# Shaping a minibinder against PaaD

A strand glutamate, set beside an arginine and close to a patch of small and nonpolar side chains, gives this site its mixed character. It belongs to the target, the phenylacetic acid degradation protein PaaD from an Acidimicrobiaceae bacterium.

Target sequence: MDVDVDVEQLLAGHGTSLRWMTNVANDDDCFGHVQSLHDADTAAQQLGIELREAGAGTAIVALTVAQQHLGSLGQLHGGVLFTVADVAMSYAGNSRGGTAMAIRAAIDYIDAASTGDVLVATAVEHSLRGKAGIYDVAIRTESDDRLIATFRGNTLRLR

Starting minibinder, 84 residues: DEEEEERIKRLVRLFKRRIKRMAKNFKELIKNNPSMSEDDQKLLKKYYQKEVKSAKKMLKKQLKNFFGMDVNDEEVEELLEKVD

The predicted pose of the binder on its target:
């Protein structure tokens, strides 16, 4: 029995969805601020990137891989994967307010992802020295033990 | 070192926040749907429990990935309890 399908049908009957597990009331400054950033992030919204959590210098976002995310070889497009990592870094880097912009990023593509995979990107601040920040992101499939990508980005705080 | 310990704590705190938020959202969903049958509540609770287990598994993997930490399930529970 697929619990996810049964629960999705149940929740639809009550006018809601499985997103309730990740849609949370704002009860701290970092999450509330990052939620505002995510609400304004039309690129992330169009791709279906979900904000799951944020804290000081940290963020979790997720993407359920769907047909529109696939590249020419029938697997998750590398540019979409880069975007997921970049969004996670941006939310972590701006988690405390102010404005931090990416100035460099590198991704290592480790494994492929296919439709139905739920990708979880976790961003962690490695360092913040004056205006210069370094962030690490790791992307894993939620259902099994596969590392999909690692990413390192450099940010510069404008204010 | 002390900087690395703080980064570890931030990662654990991030997942602790996520788990606490799931619990709050589950409680609110039950509260806001008082006509939901007992069977439907059990199904929803099973899903909630599955998602909490998934979050804890993800924390375990990310501790390995970011910090080279190999922790078992009991150690994950201890970290989640101890970190504010």
């Amino acid at each position: 029995m697929d619990v996810d399908v049964d629960v999705e049908q149940l929740l639809a009957g009550h006018g809601t969805s499985l997103r309730w597990m990740t849609n949370v009331a704002n009860d701290d400054d970092c999450f509330g601020h990052v939620q505002s950033l995510h609400d304004a992030d039309t690129a992330a919204q169009q791709l279906g990137i979900e904000l799951r959590e944020a804290g000081a210098g940290t963020a979790i976002v997720a993407l359920t891989v769907a047909q529109q995310h696939l590249g020419s070889l029938g697997q998750l497009h590398g540019g979409v994967l880069f975007t997921v990592a970049d969004v996670a870094m941006s939310y972590a880097g701006n988690s405390r307010g102010g404005t931090a912009m990416a100035i460099r990023a590198a991704i290592d593509y480790i494994d492929a992802a296919s439709t139905g995979d739920v990708l979880v990107a976790t961003a962690v601040e490695h360092s913040l020295r004056g205006k210069a920040g370094i962030y690490d992101v790791a992307i894993r499939t939620e259902s099994d033990d596969r590392l999909i990508a690692t990413f390192r980005g450099n940010t510069l705080r404008l204010r | 070192d002390e900087e690395e310990e703080e980064r570890i704590k931030r990662l654990v705190r991030l997942f602790k926040r996520r788990i606490k938020r799931m619990a709050k959202n589950f409680k609110e969903l039950i509260k806001n749907n008082p006509s939901m049958s007992e069977d439907d509540q059990k199904l929803l609770k099973k899903y909630y429990q599955k998602e909490v287990k998934s979050a804890k598994k993800m924390l375990k993997k990310q501790l390995k990935n970011f910090f080279g930490m190999d922790v078992n399930d009991e150690e994950v529970e201890e970290l989640l309890e101890k970190v504010d």

All structures and outcomes here come from computation, and none from measurement.

The glutamate is target E53. The binder's first helix brings R17, R18 and R21 alongside it and lays L14 against target E53, A54, T58, A59 and I60. The second helix runs from the target's N-terminal region to the strands carrying target T122 and R140.

Each mutant is made from the incumbent, the best design so far, and compared with it. Residues belong to the binder unless marked as the target's.

## 1. Q62E

Q62E leaves computed binding about level, so the starting design remains the incumbent. On helix 2, Q62 hydrogen-bonds to target T122 and the backbone of target A138. Glutamate trades these bonds for a salt bridge with target R140, while S54 loses its bond to target E142. The gain and losses may roughly cancel.

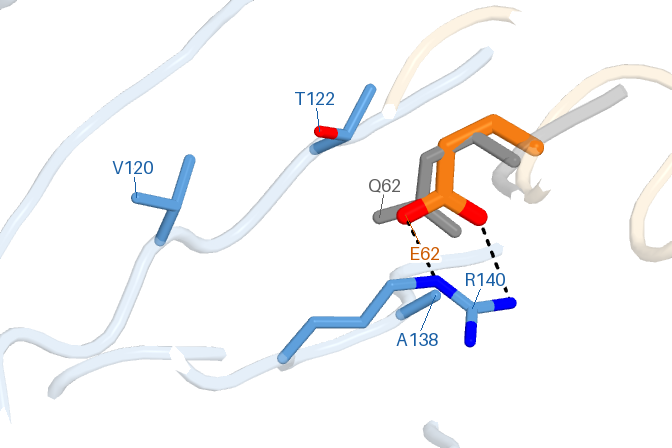
Q62E near target T122, A138 and R140, with the old side chain gray, the new one orange and target residues blue. The close-ups each come from a single predicted structure, whose polar contacts are dashed; the text goes by what most predictions agree on, which may be fewer bonds.

## 2. N25M

The calculation is indifferent to N25M, and the edit is dropped. N25, on helix 1, touches target W20 and V24 and hydrogen-bonds to the tryptophan's backbone. Methionine cannot keep that bond and settles against target M21 and V24, where nonpolar contact perhaps compensates.

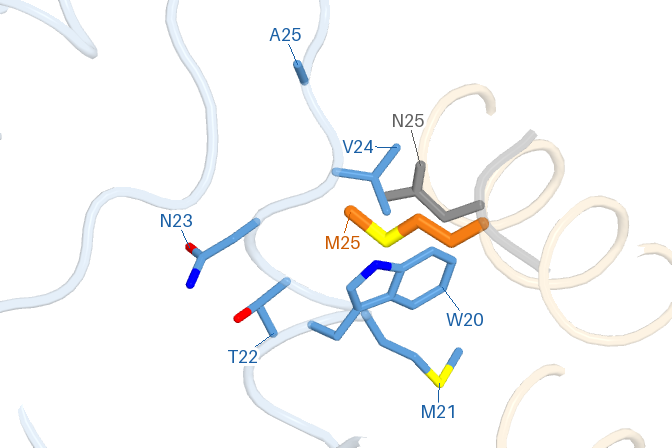
N25M beside target W20, M21 and V24.

## 3. R21L

R21L underperforms severely in silico and is discarded. From helix 1, R21 forms salt bridges with target D28 and E53 and leans on target F31. The mutant cannot be placed reliably on the target, which suggests that a shorter, uncharged side chain suits this acidic spot poorly.

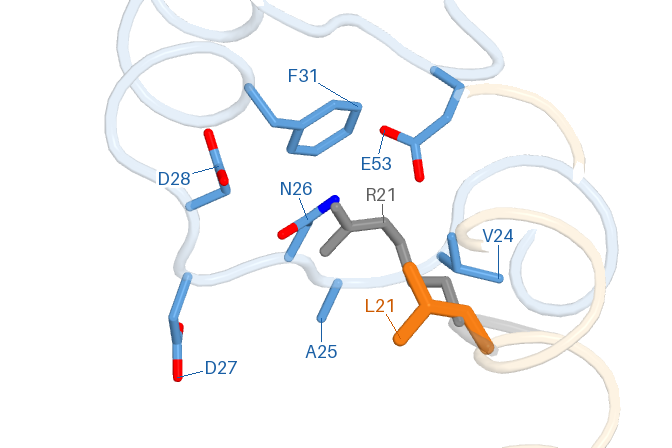
R21L with target D28, F31 and E53.

## 4. A23E and F26Y

Together, A23E and F26Y are computed to be favorable, giving a new incumbent. Both lie on helix 1. Position 23 has no lasting target contact before or after, and either ring at position 26 rests on target W20. Elsewhere, R18 gains a hydrogen bond to the backbone of target R52. That may contribute, but neither edit can be credited alone.

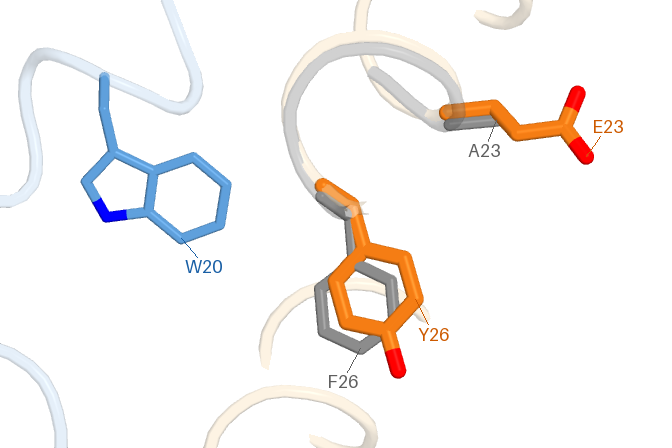
F26Y and A23E, shown with target W20.

## 5. L29N and Q62L

Computed binding goes down with L29N and Q62L, and neither is kept. Position 29 moves from target W20 to target L18 and M21. Leucine at 62 gives up the hydrogen bonds to target T122 and A138 and meets target T58 and I60 instead. The whole binder shifts, and R10 exchanges its salt bridge with target E125 for a hydrogen bond to target H126. Lost polar anchoring is a plausible cause, though either edit could be responsible.

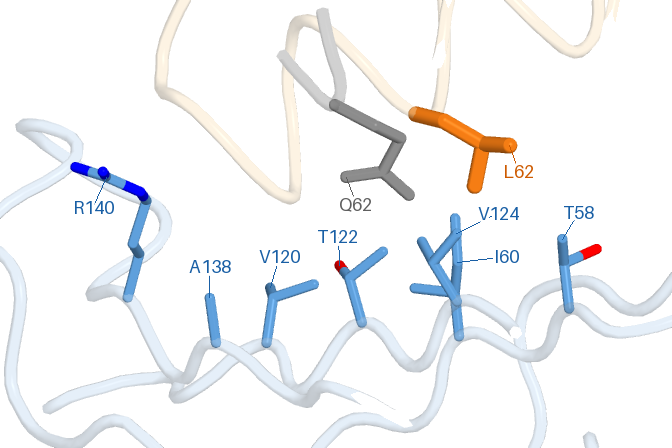
Q62L among target T58, I60, T122 and A138.

## 6. R17V

R17V is expected to reduce affinity, so the incumbent stands. R17 forms salt bridges with target D28 and E53 and hydrogen-bonds to the backbone of target A54. Valine keeps only the packing against target E53. Lost contacts are one possible cost, but valine is also nonpolar and beta-branched, an awkward combination for a helix position facing charged groups.

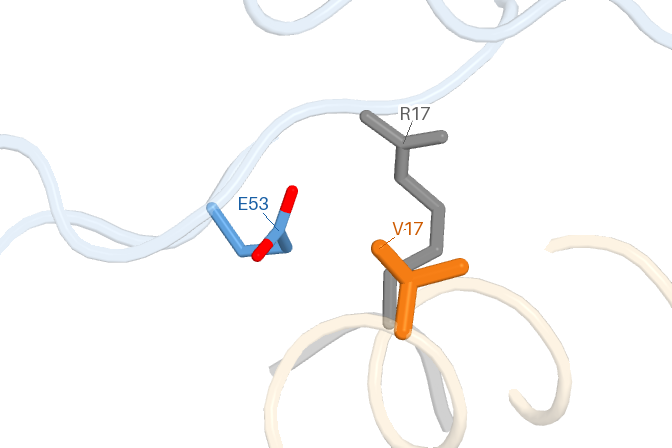
R17V next to target E53.

## 7. R17N

R17N outperforms the incumbent in silico and replaces it. Like valine, asparagine retains only packing against target E53, and R21 also loses its salt bridge with target D28. The contacts therefore do not explain the gain. They do show that the salt bridges of R17 are dispensable in the model, and a small polar residue may simply sit better here than arginine or valine.

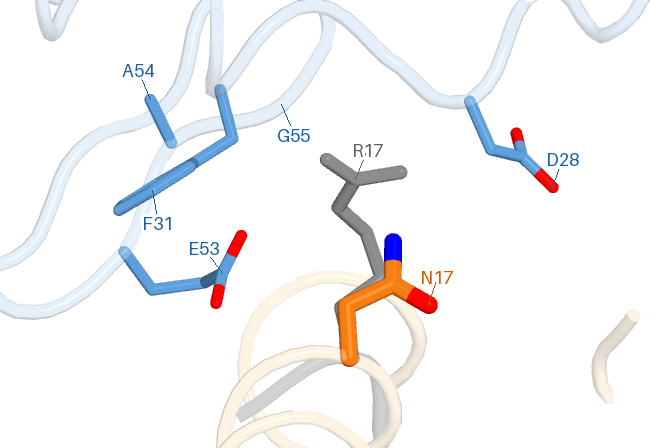
R17N near target D28, E53 and A54.

## 8. R18K and D84P

The calculation strongly disfavors R18K with D84P, and the pair is dropped. Despite the like charge, R18 lies against target R52, hydrogen-bonds to its backbone and also touches target E53. D84, the last residue, has no stable partner on the target. No dependable binding mode emerges for the mutant. Losing arginine's broad guanidinium group is the likelier cause, but it is not tested separately.

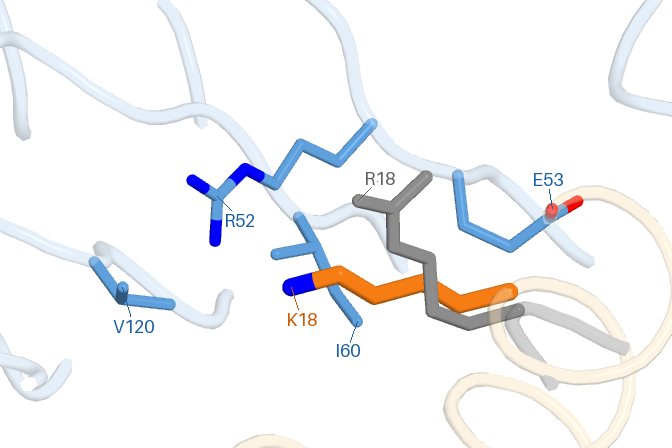
R18K with target R52, E53 and I60.

## 9. L14W and M58F

With L14W and M58F, computed binding falls steeply and the incumbent stays. L14 fits against the patch around target A54 and I60, while M58, on helix 2, rests on target V120 and R140. The mutant's placement is too uncertain to read contacts from. Rigid aromatic rings may be too bulky at one or both sites.

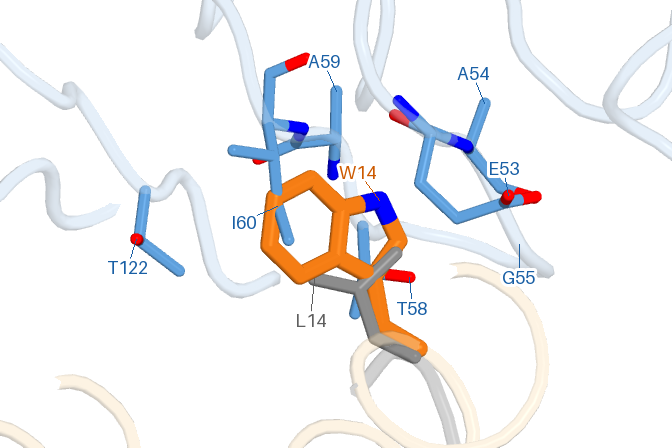
L14W at target A54, T58, A59 and I60.

## 10. R10G, R13M, F15W and R21F

The combination of R10G, R13M, F15W and R21F is computed to be highly unfavorable and is set aside. In the incumbent, R10 pairs with target E125, F15 touches target I60, and R21 engages target E53 and F31, while R13 has no regular partner. The mutant yields no trustworthy complex. Losing R21 could suffice, as mutant 3 suggests, although glycine may also loosen the helix and tryptophan may crowd the interface.

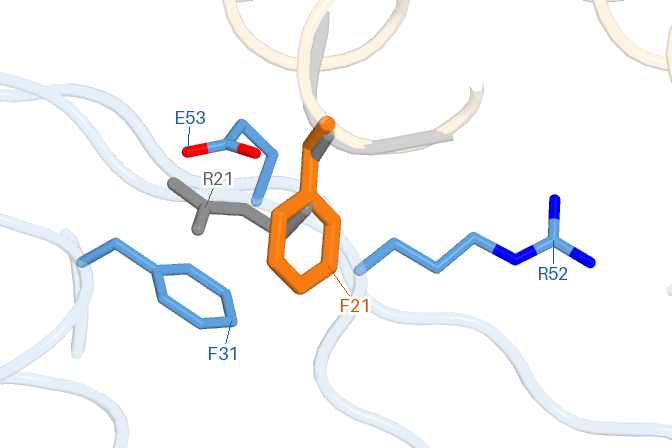
R21F beside target F31, R52 and E53.

## 11. R18Y, N25Q, K57R and K61S

R18Y, N25Q, K57R and K61S are jointly expected to enhance affinity, and all are carried forward. Y18 removes a like-charge pairing with target R52, still hydrogen-bonds to that residue, and extends its packing to target I60. Position 25 has no persistent contact in either design.

On helix 2, K57 has no steady partner, whereas R57 bonds to the backbone of target E142 and S143 and lies against target D145. S61 replaces a salt bridge to that aspartate with a hydrogen bond. The binder also shifts, bringing S54 within bonding reach of the backbone of target E142. Y18 and R57 look helpful, but the credit belongs to the set.

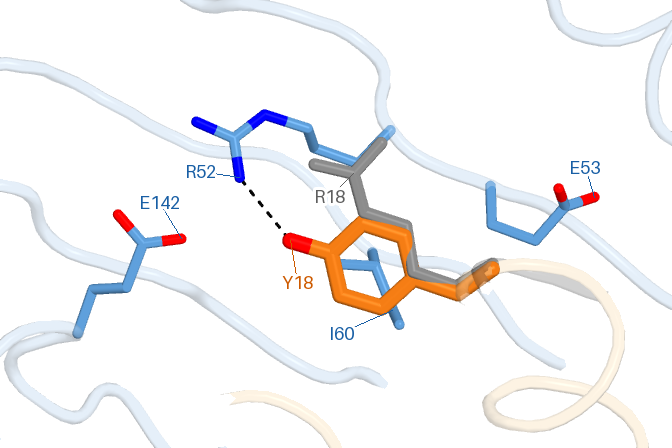
R18Y against target R52, E53 and I60.

## 12. S54D

S54D is disfavored by the calculation and is not retained. Serine hydrogen-bonds to the backbone of target E142, whereas aspartate only grazes that residue. Swapping a hydroxyl for a negative charge near a glutamate probably costs more than L43 and Y47 recover through new packing near the target's N-terminus.

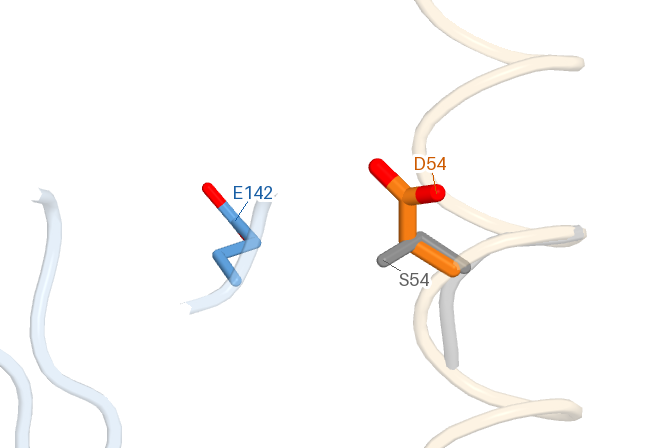
S54D next to target E142.

## 13. R13H and Q62K

The mutant carrying R13H and Q62K underperforms by a wide margin in silico, leaving the incumbent in place. R13 has no consistent target contact, while Q62 bonds to target T122 and the backbone of target A138. The model finds no convincing arrangement after the edits. Lysine might disrupt those bonds and repel nearby target R140, which would fit the tolerance for glutamate here, but R13H cannot be ruled out.

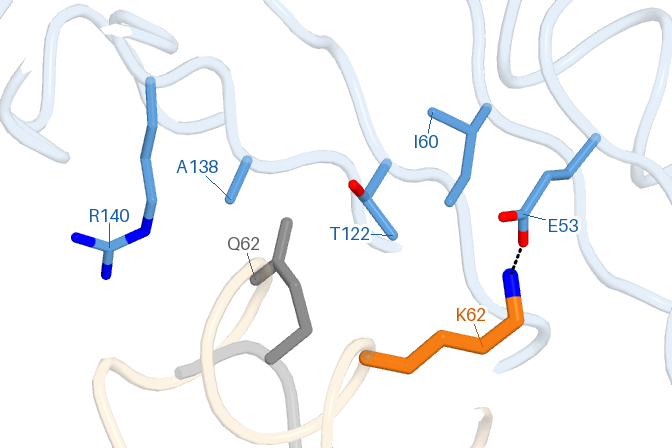
Q62K near target T122, A138 and R140.

## 14. L14Q

L14Q is expected to reduce affinity sharply and is rejected. Leucine covers target E53, A54, T58, A59 and I60, and with glutamine the binder has no well-defined position. This single edit isolates the importance of position 14. The side chains are similar in size, so the likely penalty is burying a polar amide on a largely nonpolar surface.

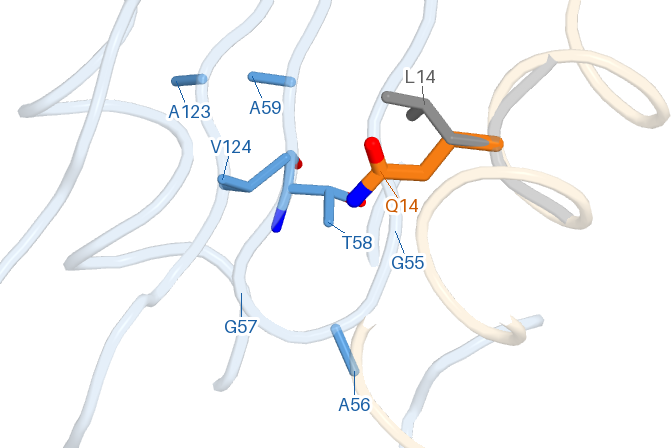
L14Q with target G55, T58, A59 and V124.

## 15. E51K

Computed binding goes up with E51K, which joins the incumbent. E51, on helix 2, sits close to the like charge of target E142, and lysine turns that encounter into a salt bridge. K51 also comes near the positive target R52, but the attraction appears to outweigh this repulsion.

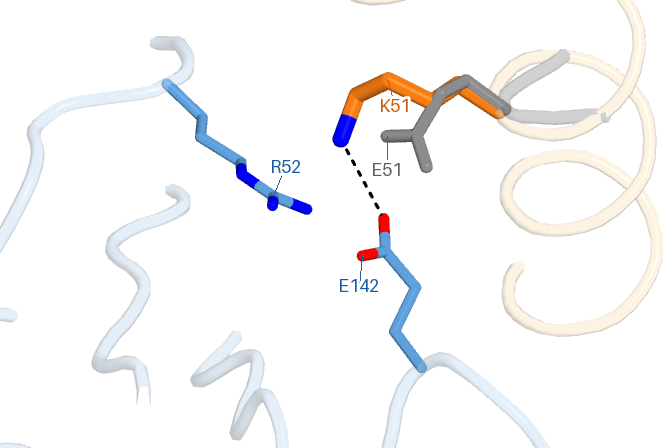
E51K alongside target R52 and E142.

## 16. N33V

N33V makes little difference in silico and is not adopted. In the loop after helix 1, N33 hydrogen-bonds to target T16. Valine instead touches target H14, to which S35 gains a hydrogen bond. The loop seems to exchange one modest interaction for others of similar worth.

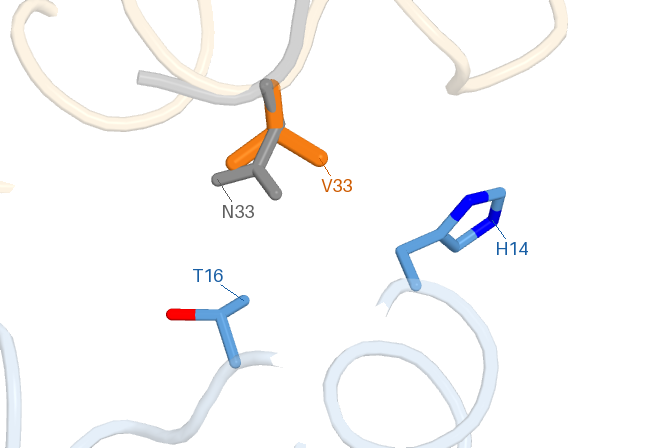
N33V beside target H14 and T16.

## 17. L14V, R21Y, L43W and R57N

L14V, R21Y, L43W and R57N together are heavily disfavored by the calculation, and none is kept. They alter the leucine on the patch around target I60, the arginine paired with target E53, and the arginine bonded to the backbone of target E142 and S143. L43 only brushes target L10. Without a credible model of the mutant complex, the loss cannot be apportioned, though the single edits at 14 and 21 make those positions suspects.

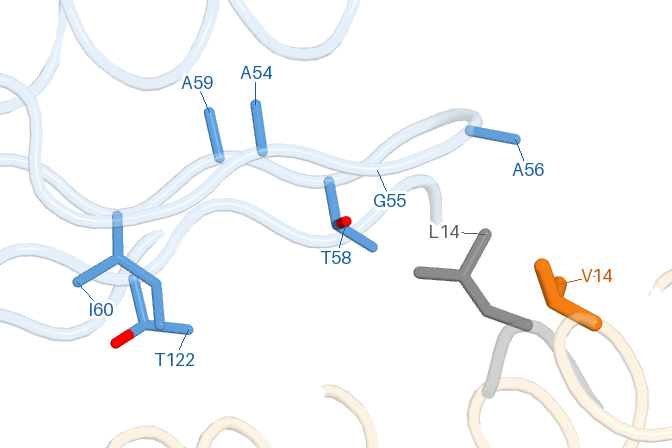
L14V at target A54, T58, A59 and I60.

## The resulting design

The best design overall is mutant 15, carrying R17N, R18Y, A23E, N25Q, F26Y, E51K, K57R and K61S. It far outperforms the start in silico, and its interface is predicted with confidence.

Final sequence: DEEEEERIKRLVRLFKNYIKRMEKQYKELIKNNPSMSEDDQKLLKKYYQKKVKSAKRMLKSQLKNFFGMDVNDEEVEELLEKVD

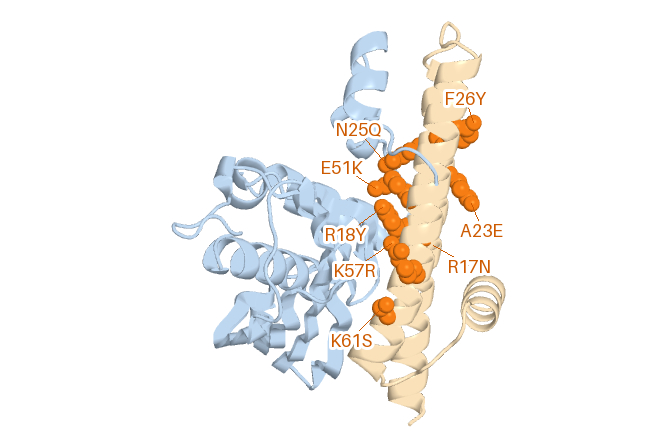
The final complex, with the target pale blue, the binder pale orange and side chains that differ from the start as orange spheres.

## What this target wants

On helix 1, the predictions favor leucine at 14, against the patch around target A54 and I60, and arginine at 21, beside target E53 and F31. Single edits give the strongest evidence for these positions. Position 17 does better with asparagine than with arginine or valine. Tyrosine at 18 appears to suit target R52, though it is tested only within a group.

On helix 2, the predictions favor positive charges and hydrogen-bond donors facing the acidic stretch from target E142 to D145: lysine at 51, serine rather than aspartate at 54 and, with less separate evidence, R57 and S61. Position 62 accepts glutamine or glutamate near target T122 and R140. F15, M58 and F66 supply nonpolar packing on the target's strands, although none is tested alone. Positions 25 and 33 tolerate the nonpolar replacements tried.

The calculations argue against making position 14 polar, removing the charge at 21, or placing acids near target E142. Resizing L14, or putting leucine or lysine at 62, also looks risky, though that evidence comes only from combined edits.